Engineer: The target is a sulfur relay protein from Erwiniaceae: MYMLHIITKSPVNFDIQSLFLTINSSDDVLTIQDGVLLSLNNNVYLKQIVKYSVNLYVLYEDISARGLIKQLSNLFIIVRYSEFIELTVKHTKQITW

The starting design is a 64-residue minibinder: MDEKIFEFAKQNPDAVADILRFMEEEANNPDSLLSEEDRERIRREARELYEIYKRALEEREREQ

Computed backbone of the complex, before any changes:
């Protein structure tokens, strides 16, 4: 495990193209807070993300907080805070977007 | 898992501080659709993590 990308902002509020240039196949992605909007079905960025063969995670508390669980893409694995902490511990480095 | 979190927090205190901040922001967000039960669960989990974080900072200072 190399890098955990923690996405906290909506896809329109950060430089998502820089994320795509930075991400490697040994990395994982976790969406939290407004970043959970990246995890929705029909998000135009999903086609690009799947090219990297990385694990995609979404924080249950934050997608639930926004009432979006039913719109969640099946590409994302739902995790709770305990698993968020485990993901952070497993990776050498973390970067927040 | 507590032992792994403790060692991680000793090596990466800023990362754990960020997680604690994220937990507090969501639990206290007035726009959130989370129930009060969910908010209280998040707050409890944050207190548990904070106690581990605090002990990790104390041990880190003792080891310097």
């Amino acid at each position: 495990m190399y890098m955990l990308h923690i996405i906290t902002k909506s896809p329109v509020n950060f430089d998502i193209q820089s994320l795509f240039l930075t991400i490697n196949s040994s990395d994982d992605v976790l969406t939290i807070q407004d970043g959970v909007l990246l995890s929705l079905n029909n998000n135009v960025y999903l086609k690009q993300i799947v090219k990297y063969s990385v694990n995609l995670y979404v924080l249950y508390e934050d997608i639930s907080a926004r009432g979006l669980i039913k719109q969640l893409s099946n590409l994302f694995i739902i995790v709770r805070y305990s698993e968020f902490i485990e993901l952070t511990v497993k990776h050498t480095k973390q970067i927040t977007w | 898992m507590d032992e792994k979190i403790f060692e991680f927090a000793k090596q990466n205190p800023d990362a754990v501080a960020d997680i604690l901040r994220f937990m507090e922001e969501e639990a206290n967000n007035p726009d959130s659709l989370l129930s009060e039960e969910d908010r209280e669960r998040i707050r409890r989990e944050a207190r548990e993590l904070y106690e581990i974080y605090k002990r990790a900072l104390e041990e880190r200072e003792r080891e310097q």

How does it sit?

Analyst: Every structure and change in binding here is predicted, not measured. Binder M1 rests on target E86, while helix 1 puts I5 on target I85 and F8 on target T88, V89 and Q94. From helix 2, I19, F22 and M23 cover target I32, Q33, Y81, F84 and T88, and E26 lies by target D62, A65 and R66. The binder's loop residues L33 and L34 meet target A65, and helix 3 faces target E61, R80, Y81 and I85.

Engineer: With F8Y in the binder, would you expect stronger or weaker binding?

Analyst: Neither; it is predicted to be comparable. Tyrosine keeps the packing against target T88 and V89 and hydrogen-bonds to Q94, which phenylalanine simply rests against. That exchange brings no evident gain, so the starting design stays.

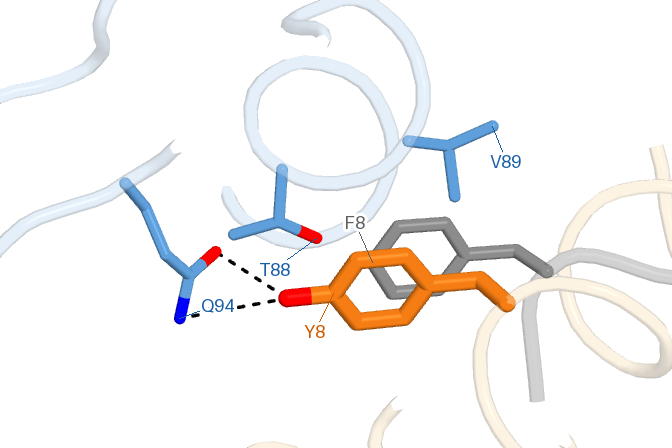
F8Y beside target T88, V89 and Q94, with the old side chain gray, the new one orange and target residues blue. Throughout, dashed lines are the polar contacts of just the one model drawn; the text goes by what most predictions agree on, which may be fewer bonds.

Engineer: Does F22V+L34G help or hurt?

Analyst: It hurts predicted binding. Binder F22 normally lies against target I32, Q33 and F84, and binder L34 against target E61 and A65. The variant cannot be placed reliably. Lost hydrophobic bulk is a plausible cause, though neither swap can be singled out.

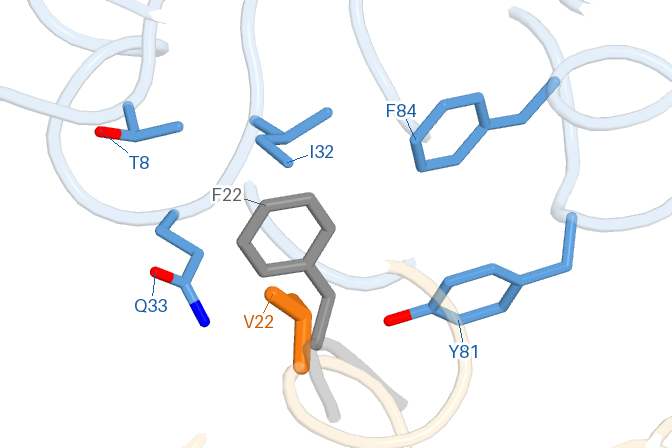
F22V overlaid on the earlier pose, with target T8, I32, Q33, Y81 and F84.

Engineer: Would dropping F8R from the panel mean missing a better binder?

Analyst: No, it is expected to bind about the same. Arginine gives up the ring's packing but hydrogen-bonds to the backbone of target T88, which may compensate.

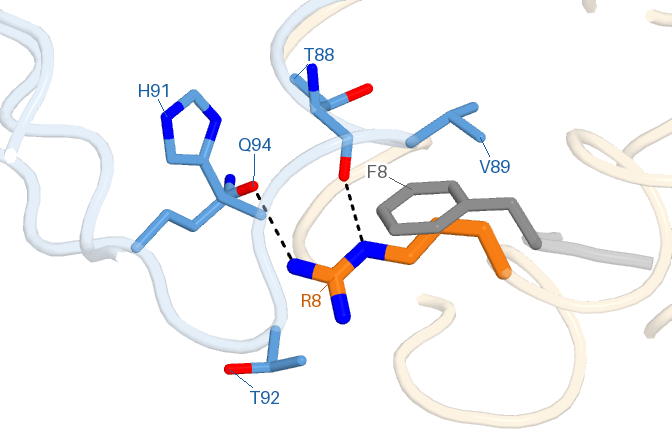
F8R with target T88, V89, H91, T92 and Q94.

Engineer: Would you call K4E+N29D a stronger or weaker binder?

Analyst: Stronger, as modelled, and it becomes the best design so far. Binder position 4 only grazes target V89 before and after, and position 29 has no lasting contact either way. Elsewhere, binder E26 and D38 gain hydrogen bonds to target Y81 and Y60 respectively, while binder F22 comes off target F84. The effect may be indirect, and the credit belongs to the pair.

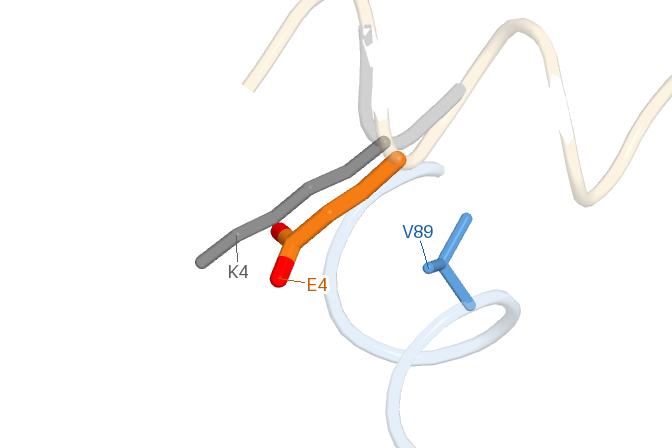
K4E with target V89.

Engineer: On that background, does Q11R help or hurt?

Analyst: Neither, by prediction. Glutamine and arginine both lack a settled contact with the target from this helix 1 position, so Q11 stays.

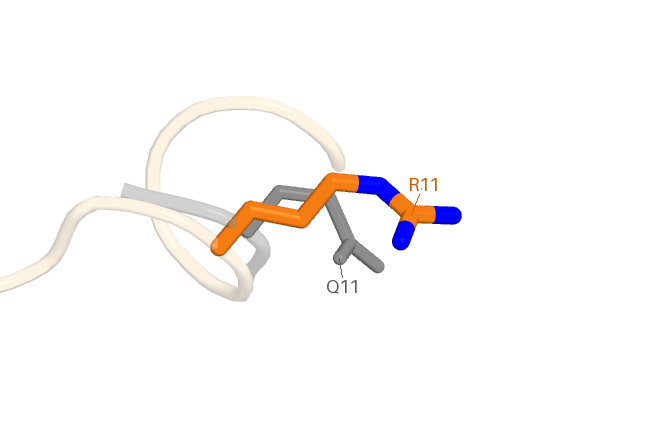
Q11R, with no target residue near enough to draw.

Engineer: If I skip S32M, do I miss a better binder?

Analyst: No, skip it; predicted binding declines. The loop serine just brushes target A65, whereas methionine reaches target Q33 and D34, and the binder shifts. Binder I5 and F8 pick up target S82 and I85, but F8 leaves target T88 and V89. Target E86 also loses binder M1 and now has the like-charged binder E4 nearby. The new packing seems to cost more than it returns.

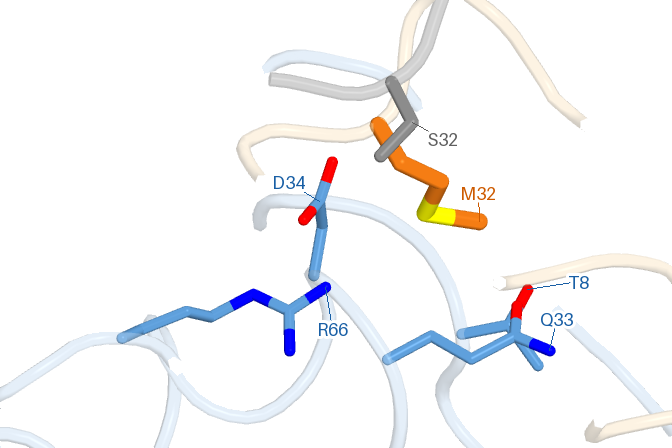
S32M with target T8, Q33, D34 and R66, the old binder overlaid on the new pose.

Engineer: Would L33Q give a stronger or weaker binder?

Analyst: Weaker, in the prediction. Glutamine retains both leucine's backbone hydrogen bond and its packing with target A65, while target Y81 trades a hydrogen bond with binder E26 for one with the backbone of binder F22. Those contacts explain little, but alanine's methyl group may prefer a nonpolar neighbour.

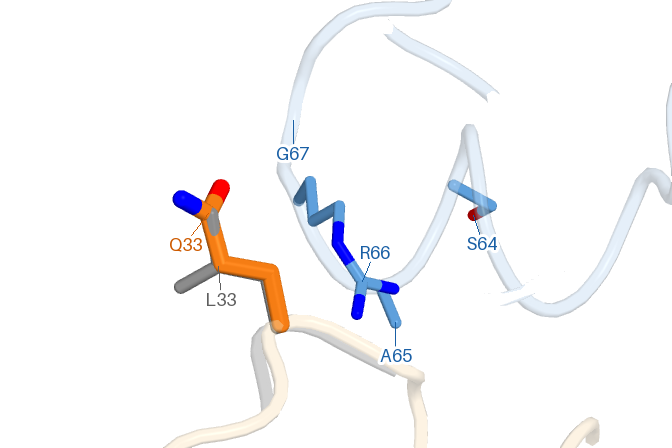
L33Q with target S64, A65, R66 and G67.

Engineer: Does E26W+L33N help or hurt?

Analyst: It hurts predicted binding badly, leaving no dependable pose. In the best design so far, binder E26 fits against target E61, D62 and Y81, and binder L33 holds target A65. Tryptophan may crowd the first site while asparagine removes nonpolar surface from the second, but their effects cannot be separated.

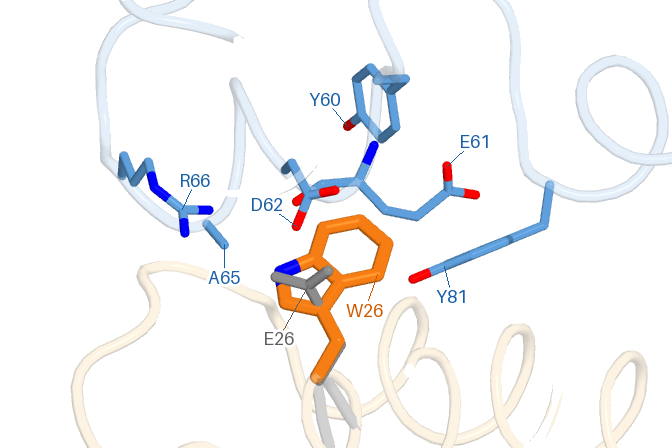
E26W overlaid on the earlier pose, with target Y60, E61, D62, A65, R66 and Y81.

Engineer: If I skip E26A, do I miss a better binder?

Analyst: Yes, keep it; it is predicted to bind better. Glutamate hydrogen-bonds to target Y81 but puts a negative charge beside target D62, and alanine only skims both. Binder I19 gains packing with target T88, and binder F22 gains target F84 and a backbone hydrogen bond to Y81, though binder D38 loses its bond to target Y60. Relieving the repulsion probably lets helix 2 settle. E26A joins K4E+N29D in the best design so far.

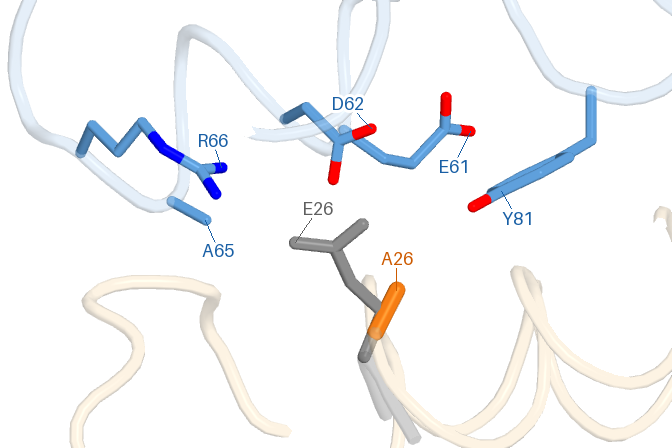
E26A with target E61, D62, A65, R66 and Y81.

Engineer: With F8Y+L33D added, is the binder stronger or weaker?

Analyst: Much weaker, as computed. Binder D33 keeps the backbone bond to target A65 but loses leucine's packing, and binder Y8 keeps target T88 and V89 without Q94. Binder I19 also leaves target T88, and binder E25 loses a hydrogen bond to target Q33, although the bond to target Y60 returns. A charged loop residue plausibly suits A65 poorly, but both swaps may contribute.

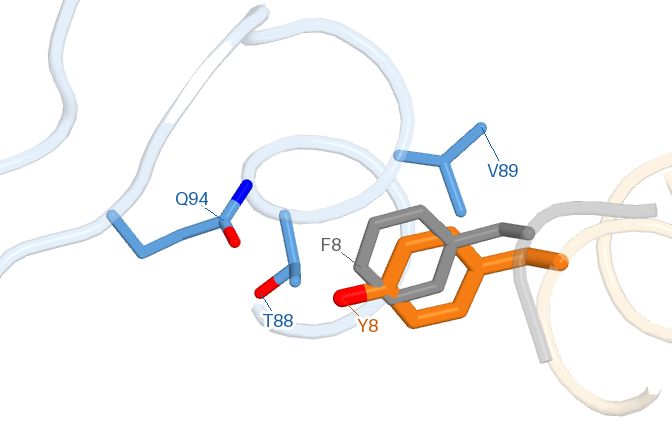
F8Y with target T88, V89 and Q94.

Engineer: Does M1S help or hurt?

Analyst: Neither; modelled binding is similar. Serine lets go of methionine's contact with target E86, suggesting that this terminal packing matters little. M1 stays.

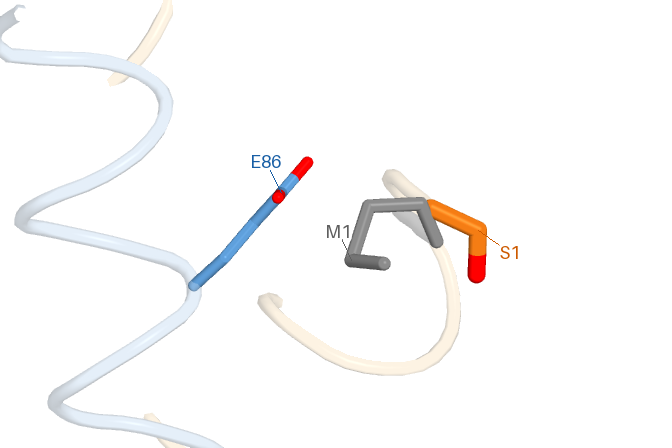
M1S with target E86.

Engineer: Would leaving out I5V+L34V cost me a better binder?

Analyst: No, leave it out; predicted binding falls sharply. Binder V5 still meets target I85, and binder V34 still meets target E61, S64 and A65, so the contacts don't explain it. Shorter side chains may fill one or both sites less snugly.

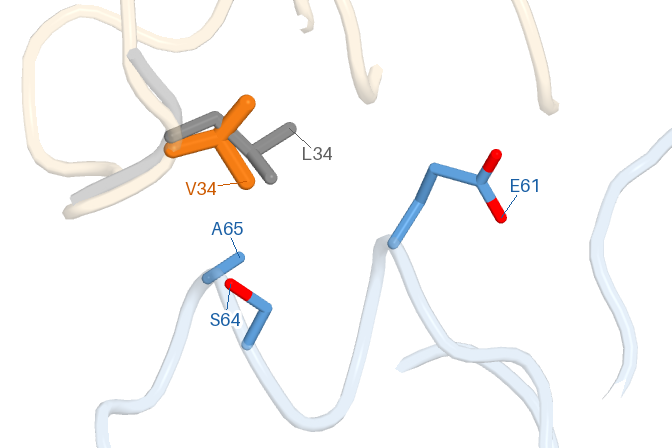
L34V with target E61, S64 and A65.

Engineer: Would you call F8D stronger or weaker?

Analyst: Far weaker, by prediction, with no trustworthy placement. A short, charged side chain replaces the ring covering target T88, V89 and Q94. Aspartate is costly to bury, and it presumably lacks the reach and backbone hydrogen bond that arginine offers here.

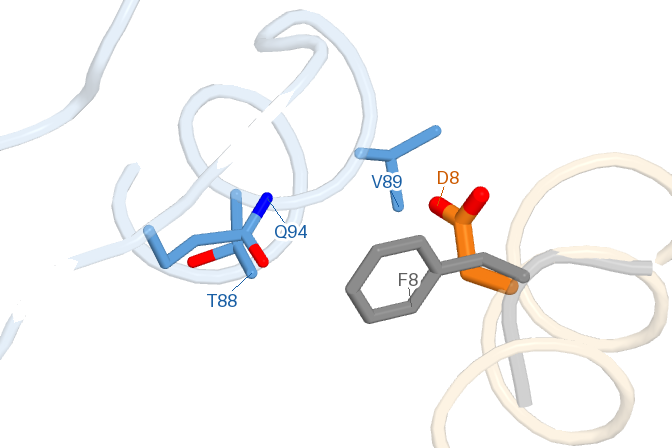
F8D overlaid on the earlier pose, with target T88, V89 and Q94.

Engineer: Does F8Y alone help or hurt the best design so far?

Analyst: It hurts, according to the prediction. Tyrosine again sits on target T88 and V89 and replaces packing against Q94 with a hydrogen bond. The same swap is neutral in the starting design, so the background seems to matter, although these contacts don't show why.

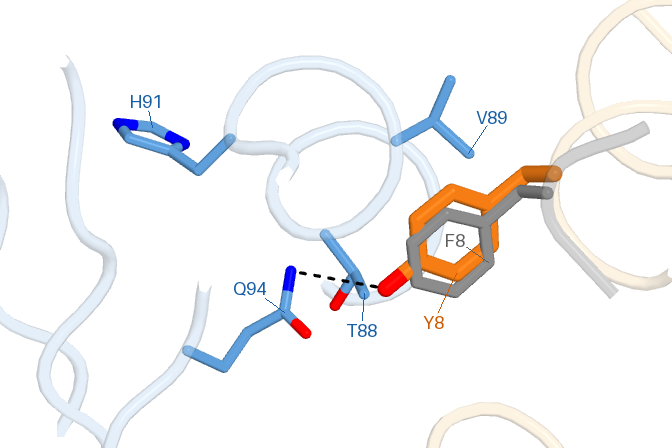
F8Y with target T88, V89, H91 and Q94.

Engineer: Would dropping E45M mean missing a better binder?

Analyst: No, drop it; computed binding declines steeply and the pose becomes uncertain. Binder E45, in helix 3, lies near the like-charged target E61, so removing its charge might look helpful. The contacts leave the loss unexplained.

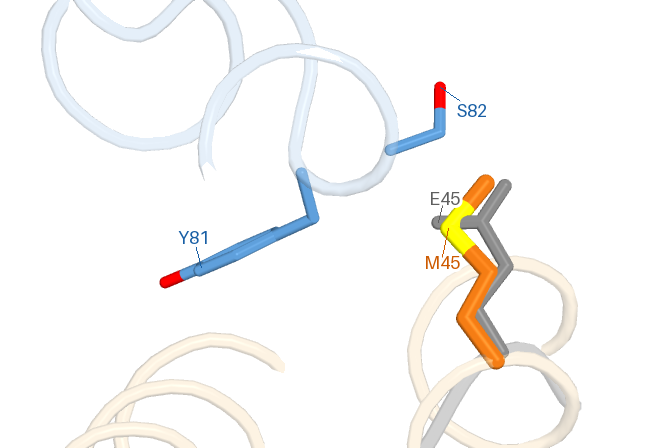
E45M overlaid on the earlier pose, with target Y81 and S82.

Engineer: Would I19L make a stronger or weaker binder?

Analyst: Stronger, as predicted, and the swap is kept. Leucine retains isoleucine's contacts with target F84 and T88 and adds I85, while binder F22 gains packing against target T8 and Y81. Moving the branch farther from the backbone probably fits helix 2 better to this largely hydrophobic patch.

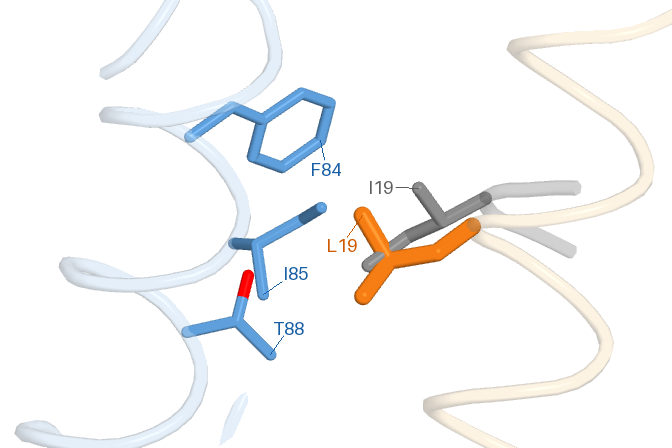
I19L with target F84, I85 and T88.

Engineer: Which design is best overall?

Analyst: The one carrying K4E+I19L+E26A+N29D, with a confidently modelled interface and far better predicted binding than the start: MDEEIFEFAKQNPDAVADLLRFMEEAANDPDSLLSEEDRERIRREARELYEIYKRALEEREREQ

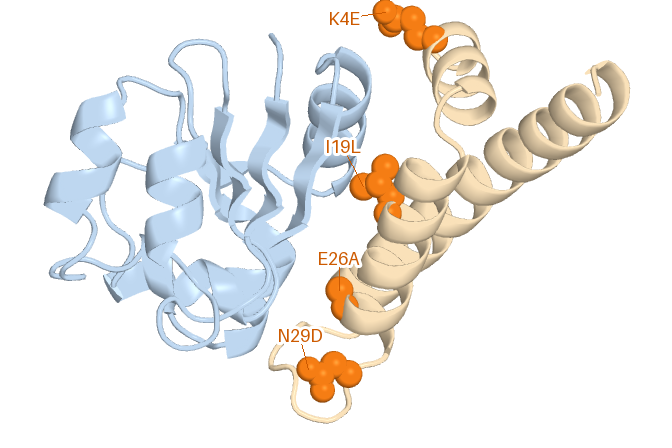
The final complex, with the target pale blue, the binder pale orange and side chains that differ from the start as orange spheres.

Engineer: What does this target want from a binder?

Analyst: The predictions favor hydrophobic cover for target Y81, F84, I85, T88 and V89, supplied by binder I5, F8, L19, F22, M23, I42 and L49. On the binder, leucine beats isoleucine at 19, and nothing tried beats phenylalanine at 8. They also favor keeping binder L33 and L34 against target A65, where the backbone hydrogen bond alone seems insufficient, and a small, uncharged residue at binder position 26 beside target D62. Binder E25 and D38 add polar links to target Q33 and R80, and K4E+N29D helps as a pair with little direct contact.

They disfavor binder variants with aspartate at 8, polar residues at 33, methionine at 32 or 45, or pairs of shortened hydrophobic side chains. Removing a like charge needs judging site by site, since predicted binding improves with E26A and falls steeply with E45M.